Reading a nanobody interface with the RimO TRAM domain

The target is the TRAM domain of the ribosomal protein uS12 methylthiotransferase RimO from Acidothermus cellulolyticus: RARLGETVDVLIDGVDDDRPDACYGYTEVQAVDVDGVTVLRDCSAARGALVRAEIVEIDGVDFLAAPVT

The starting binder is a 125-residue nanobody: EVQLLESGGGEVQPGGSLRLSCAASGFTFSDHSLSWYRQAPGKQREWVSTINSLGGARYAESVKGRFTISRDNAKNTLYLQMSSLRAEDTAVYYCAKEELIRDPGRRRPTLLPYWGQGTLVTVKP

A model of the two together, with the target as the first chain:
């Protein structure tokens, strides 16, 4: 279960249409179309990439994360 | 209305120190993560540091060990203590608040950025 400050792996599904320096994806505990999404800021990774990121904010079912290194 | 106002920038010698401040208003400061970014001349904005609402801090590799992010929730103020400054730290530094907004009818949340105006830090050659 993700907690604020934890490092997780995020599977990238796309780039945010309104902010091209952000990606969206899912952690292993988020099911597509059932759970929320994880948005990574400062991310330009391609769909299918696995990016390590820290959870920096939790908003309901959604996470905001920042890539580590 | 969310407002972020940076201050504390200036000119400094290499190896010197400087403390940046960001006064925040228009939201419940203690509930949110806050970040510092910087933009050097001719470069894209780069992430510097983030502090979460519990005080956990993370740093870009280029500033680890030299910069310290902190917050004072009683004063609604974010800080960046910079030390061992180098010429490559010269940049405009921005305070940032980013939040997820899930509008009705959207499948994904929207990342809504709030930026300050920036404060210039110049490290003399």
């Amino acid at each position: 279960r993700a907690r604020l400050g934890e490092t997780v792996d995020v599977l990238i599904d796309g780039v945010d249409d309104d902010r091209p320096d952000a990606c969206y994806g899912y952690t292993e505990v988020q099911a597509v179309d059932v759970d929320g999404v994880t948005v990574l800021r400062d991310c330009s990774a391609a769909r299918g990439a696995l990016v390590r990121a820290e959870i920096v904010e939790i908003d309901g079912v959604d996470f905001l994360a920042a890539p580590v290194t | 209305e969310v407002q972020l106002l940076e201050s504390g920038g200036g000119e400094v010698q290499p190896g010197g120190s400087l403390r940046l401040s960001c006064a925040a208003s228009g939201f419940t400061f203690s509930d949110h993560s806050l970040s510092w970014y910087r933009q050097a001349p001719g470069k894209q904005r780069e992430w510097v540091s983030t502090i979460n609402s519990l005080g956990g801090a993370r740093y870009a590799e280029s500033v680890k060990g030299r910069f310290t992010i902190s917050r004072d929730n009683a004063k609604n103020t974010l800080y960046l203590q910079m030390s061992s400054l180098r010429a490559e730290d010269t940049a405009v530094y921005y305070c940032a608040k980013e939040e997820l907004i899930r509008d009705p009818g959207r499948r994904r949340p929207t990342l809504l950025p709030y930026w300050g105006q920036g404060t210039l830090v110049t490290v003399k050659p």

The target site combines hydrophobic strand residues (Val39, Val56, Leu64) with charged ones (Arg41, Glu54, Glu57, Asp59, Asp62), while its loops contribute Leu4 and Arg19. Numbering runs sequentially along each chain, not by an antibody scheme. Every structure here is computed, so every effect on binding is a prediction, not a measurement. Each mutant is made from the working design, the best so far, and only improvements carry forward.

The binder's Arg106, in CDR3, forms a salt bridge with target Asp18. Suppose R106P were present: would predicted binding be poorer? No, about as good as before. Proline makes no lasting contact, so that bridge seems dispensable.

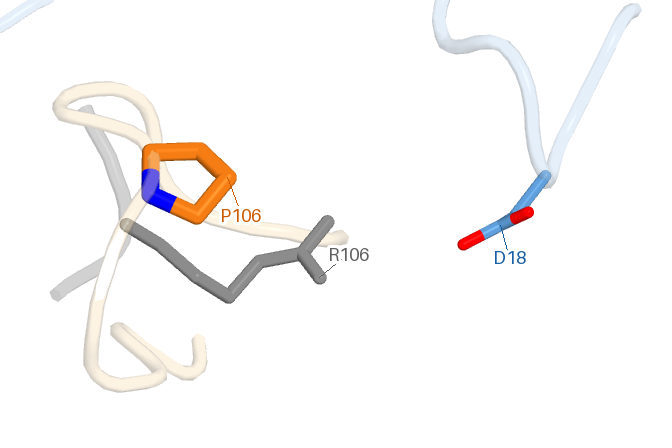
R106P beside target Asp18, with the old side chain gray, the new one orange and target residues blue. Each close-up shows one of several predicted models, with close polar atoms joined by dashes; only those that persist from model to model count as bonds in the text.

Also in CDR3, Leu100 rests against target Val39, Asp62 and Leu64. Say we introduce L100Y: gain, loss or no real change? A predicted loss. The mutant cannot be placed reliably, but the ring may be too bulky here.

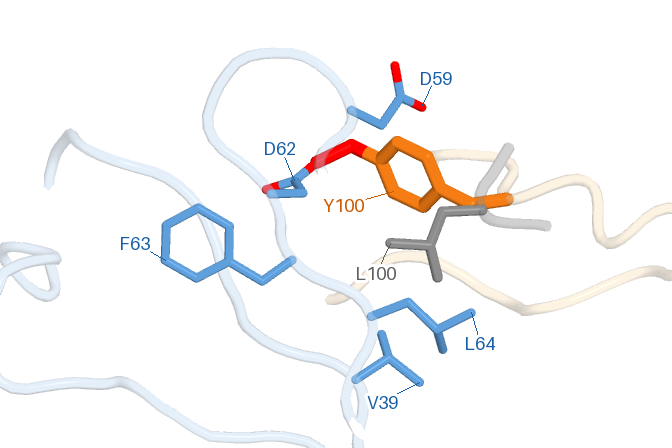
L100Y with target Val39, Asp62 and Leu64.

L100P, R107Y and P113L change that leucine along with Arg107, which has no stable partner, and Pro113, which grazes target Arg19. Is the set an improvement or a liability? A predicted liability. The geometry is uncertain; lost leucine packing is plausible, though no replacement is isolated.

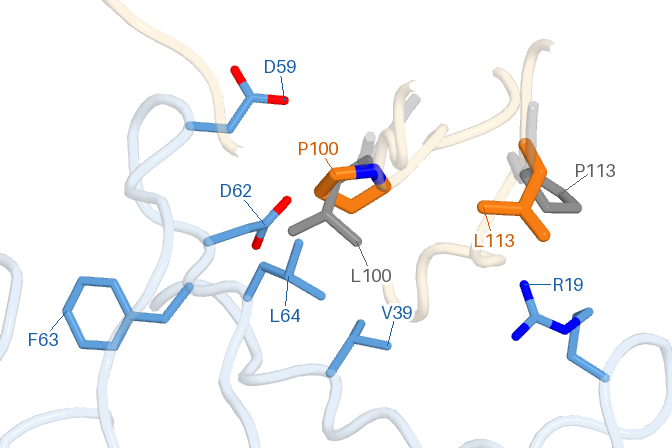
L100P and P113L with target Arg19, Val39 and Leu64.

In CDR1, Ser33 touches target Val56 and hydrogen-bonds to Glu57. CDR2's Asn52 meets target Leu4, and CDR3's Glu98 pairs with target Arg19 and Arg41. Does a mutant carrying S33V, N52Y and E98Y outperform the working design? No, it is predicted to be on par. Val33 keeps the backbone bond, Tyr52 hydrogen-bonds to target Glu54, and Tyr98 lies against Arg41. New contacts may offset the lost salt bridges and Leu4 packing.

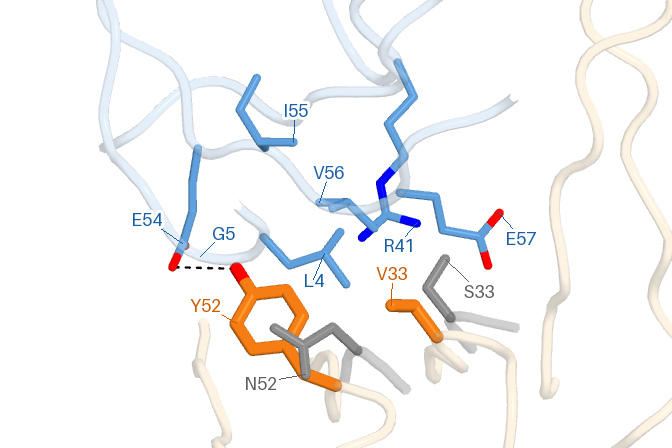
N52Y and S33V with target Leu4, Glu54, Val56 and Glu57.

CDR3's Pro109 sits against target Val37 and Asp62. Up, down or flat: where does P109R take predicted binding? Flat. With no dependable pose, the contacts cannot explain this tolerance.

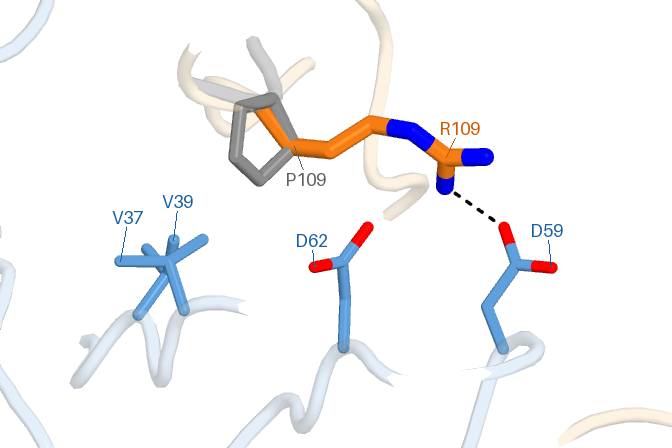
P109R with target Val37 and Asp62.

CDR2's Leu54 leans on target Leu4. Would L54Y make a poorer binder? Yes, a poorer one, by prediction. Its placement is unclear, but tyrosine may fit this aliphatic contact badly.

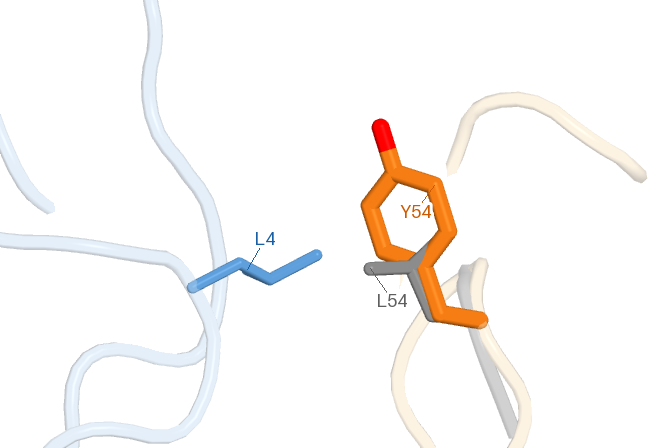
L54Y, laid onto the working design's pose, beside target Leu4.

CDR3's Leu111 nestles against target Arg19, Val39 and Leu64. The binder's Thr110 has no steady partner, and its Ser53 just brushes target Leu4. Do S53V, T110N and L111T together bring gain, loss or no change? A computed loss, with an unsettled pose. Shortening the hydrophobic leucine is the likeliest of three suspects.

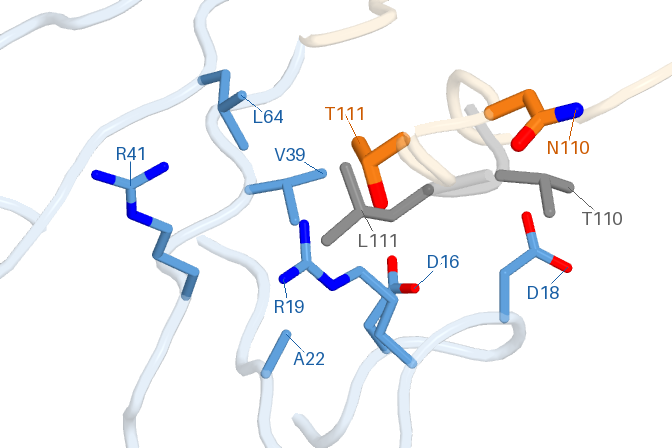
L111T and T110N with target Arg19, Val39 and Leu64.

CDR1's His32 hydrogen-bonds to target Glu57. Does H32R help, or is it a liability? It greatly improves predicted binding and enters the working design. Arg32 forms salt bridges with target Glu57 and Asp59, probably because its long, positive side chain can span both acids. The binder's Ser33 and Leu100 gain hydrogen bonds, although Glu98 loses its bridge to target Arg19.

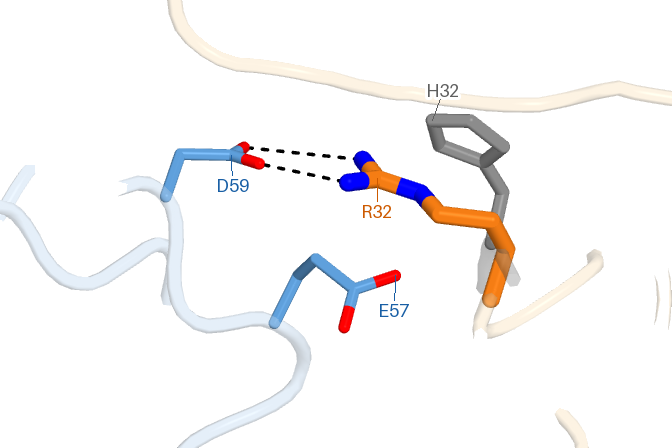
H32R with target Glu57 and Asp59.

The binder's Ser33 now hydrogen-bonds to target Val56 and Glu57, while Leu111 touches target Arg19 and Leu64. Does S33R with L111V outperform the working design? No, it is predicted to fall far behind. No clear pose emerges; crowding at 33 or reduced packing at 111 could be responsible.

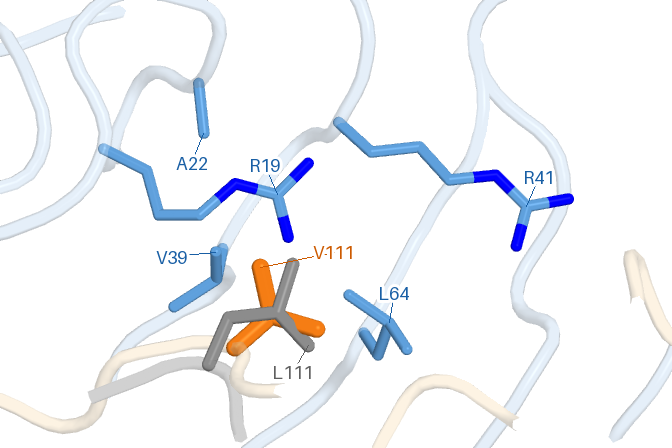
L111V with target Arg19, Val39 and Leu64.

D31F, S33H and L111K alter the same two positions plus CDR1's Asp31, which skims target Glu57. Is predicted binding up, down or flat? Sharply down. The structure is uncertain and the causes entangled, but lysine would bring positive charge near target Arg19.

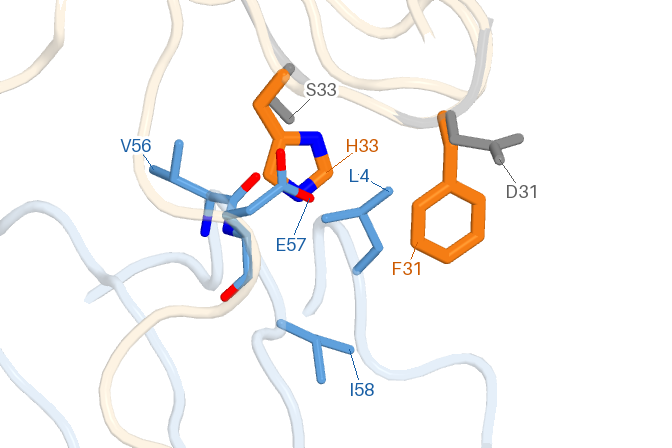
D31F and S33H, laid onto the working design's pose, with target Val56 and Glu57.

Suppose L111D alone replaced the leucine lying against target Arg19 and Leu64. Would the binder be poorer? Yes, far poorer in the prediction. Even without a reliable pose, this suggests that the position needs hydrophobic bulk, which an acid near Arg19 cannot replace.

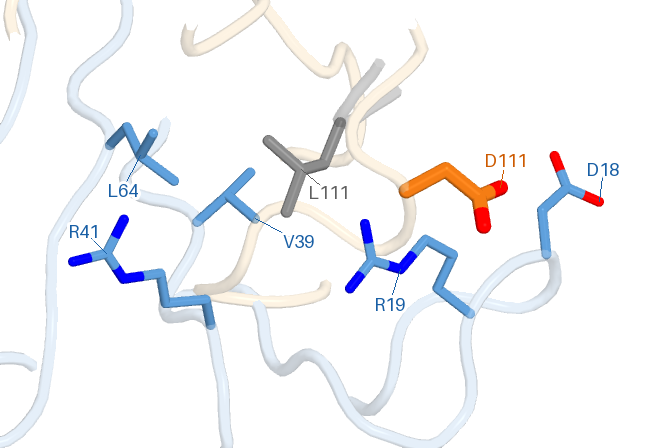
L111D, laid onto the working design's pose, with target Arg19, Val39 and Leu64.

The binder's Arg32 bridges the two target acids, Asn52 touches target Leu4, and Leu100 covers the target patch around Val39 and Leu64. Say we make R32E, N52L and L100I: gain, loss or neither? A large predicted loss. The pose is unresolved. Repulsion between Glu32 and the acids is plausible, but either companion could contribute.

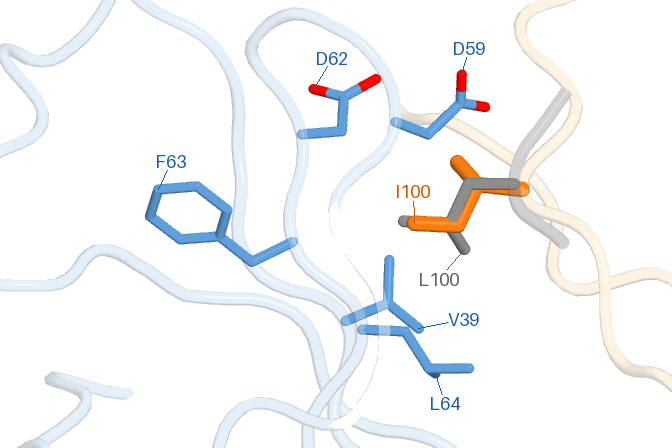
L100I with target Val39, Phe63 and Leu64.

R32H, E98Y and R108H replace that bridging arginine, the glutamate paired with target Arg41, and a CDR3 arginine hydrogen-bonded to target Tyr24. Improvement or liability? A predicted improvement, and all three carry forward. His32 hydrogen-bonds to target Glu57, Tyr98 lies against target Arg41 and Leu64, and His108 meets target Asp16, Tyr24 and Val37. Framework Tyr37 gains bonds to target Arg41 and Asp42. Since arginine earlier beat histidine at 32, the other replacements probably supply the benefit, in unknown shares.

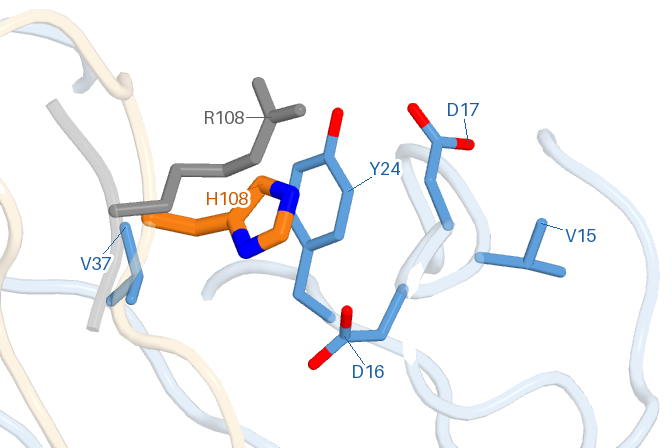
R108H with target Asp16, Tyr24 and Val37.

The binder's Ser33 still contacts target Val56 and Glu57, and Pro113 rests on target Arg19. Does S33H with P113T outperform the working design? It does, by prediction, and both are kept. His33 hydrogen-bonds to target Arg41 and Glu57 and reaches Leu64, while Thr113 hydrogen-bonds to target Arg19. Either could explain the gain. The earlier loss involving S33H may therefore reflect its companions or its different background.

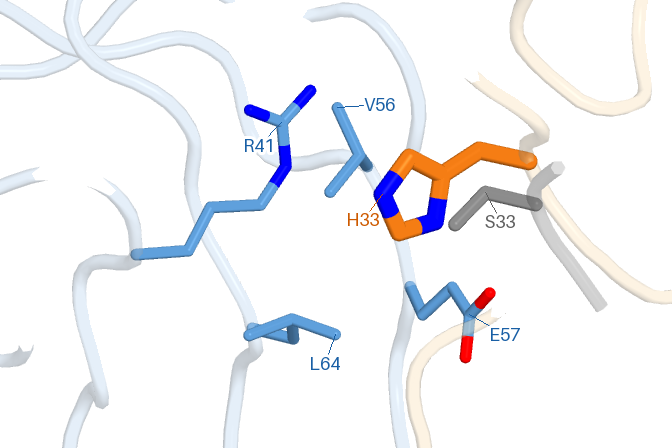
S33H with target Arg41, Val56, Glu57 and Leu64.

CDR2's Arg58 pairs with target Glu54, hydrogen-bonds to Thr7 and touches Val68. Up, down or flat for R58K? Predicted binding goes down. Lysine keeps only the salt bridge, suggesting that arginine's broad guanidinium group offers more than charge.

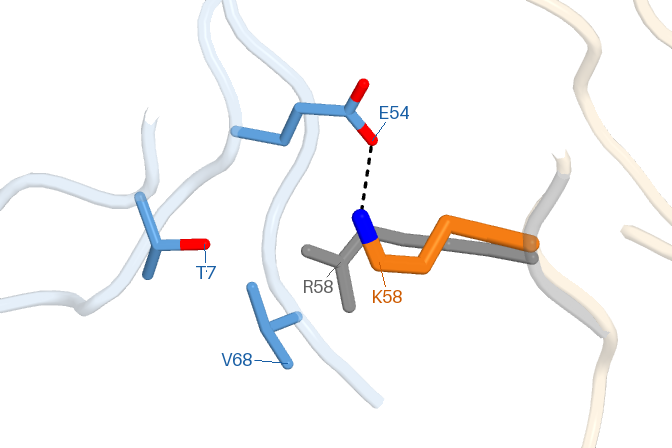
R58K with target Thr7, Glu54 and Val68.

The binder's His32 both touches and hydrogen-bonds to target Glu57. With H32Y, would predicted binding be poorer? No, about the same. Tyrosine keeps the packing without the bond, which apparently adds little.

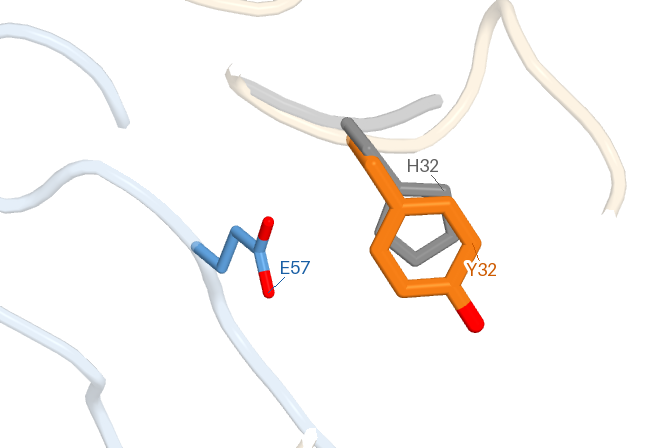
H32Y beside target Glu57.

CDR1's Ser35 hydrogen-bonds to target Arg41. In CDR3, Arg102 pairs with target Asp62, and Pro109 contacts target Val37, Val39 and Asp62. Say we combine S35Q, R102L and P109H: gain, loss or no change? A large computed loss, without a trustworthy pose. Crowding or the missing salt bridge could explain it; the earlier tolerance of P109R points tentatively toward the other two positions.

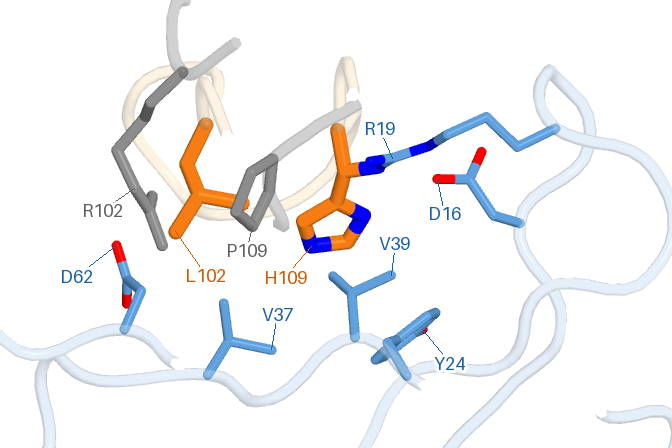
P109H and R102L with target Val37, Val39 and Asp62.

The binder's His108 lies against target Asp16 and Tyr24. Does H108Y help or hurt? Neither; it is predicted to be neutral. Tyrosine hydrogen-bonds to target Asp13 and the Gly14 backbone, perhaps balancing contacts lost by the binder's Arg106 and Pro109.

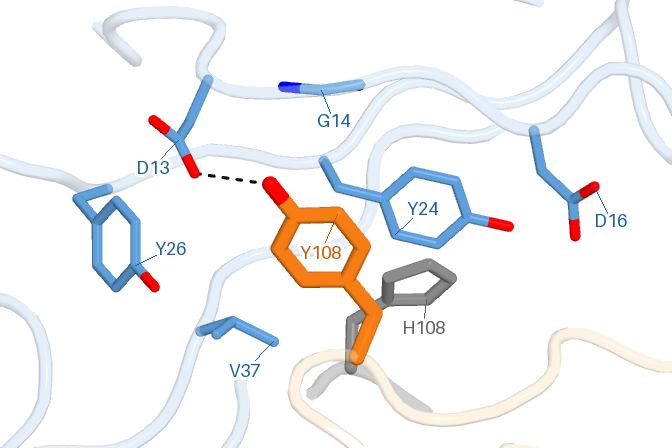
H108Y with target Asp13, Gly14, Asp16 and Tyr24.

The best design overall carries S33H, E98Y, R108H and P113T, has a confidently modeled interface, and is predicted to bind far better than the start: EVQLLESGGGEVQPGGSLRLSCAASGFTFSDHHLSWYRQAPGKQREWVSTINSLGGARYAESVKGRFTISRDNAKNTLYLQMSSLRAEDTAVYYCAKYELIRDPGRRHPTLLTYWGQGTLVTVKP

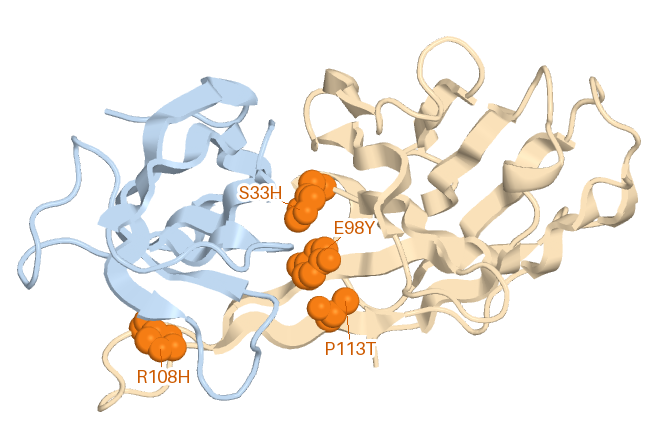
The final complex, with the target pale blue, the binder pale orange and side chains that differ from the start as orange spheres.

What, then, does this target want? The predictions favor leucines at binder positions 100 and 111 over target Val39 and Leu64, another at 54 against target Leu4, and arginine at 58 beside target Glu54. Around target Arg41 and Arg19, they favor the binder's His33, Tyr98 and Thr113, which pack or hydrogen-bond, with His108 against target Tyr24, although these four were gained only in combinations. Binder position 32 benefits from arginine in the starting background, while histidine and tyrosine perform alike in the final one. Positions 106, 108 and 109 tolerate some change.

The predictions disfavor tyrosine at 54 or 100, lysine at 58 and aspartate at 111. Less certainly, they argue against other polar or smaller residues at 111, an acid at 32, and giving up the binder's Ser35 and Arg102.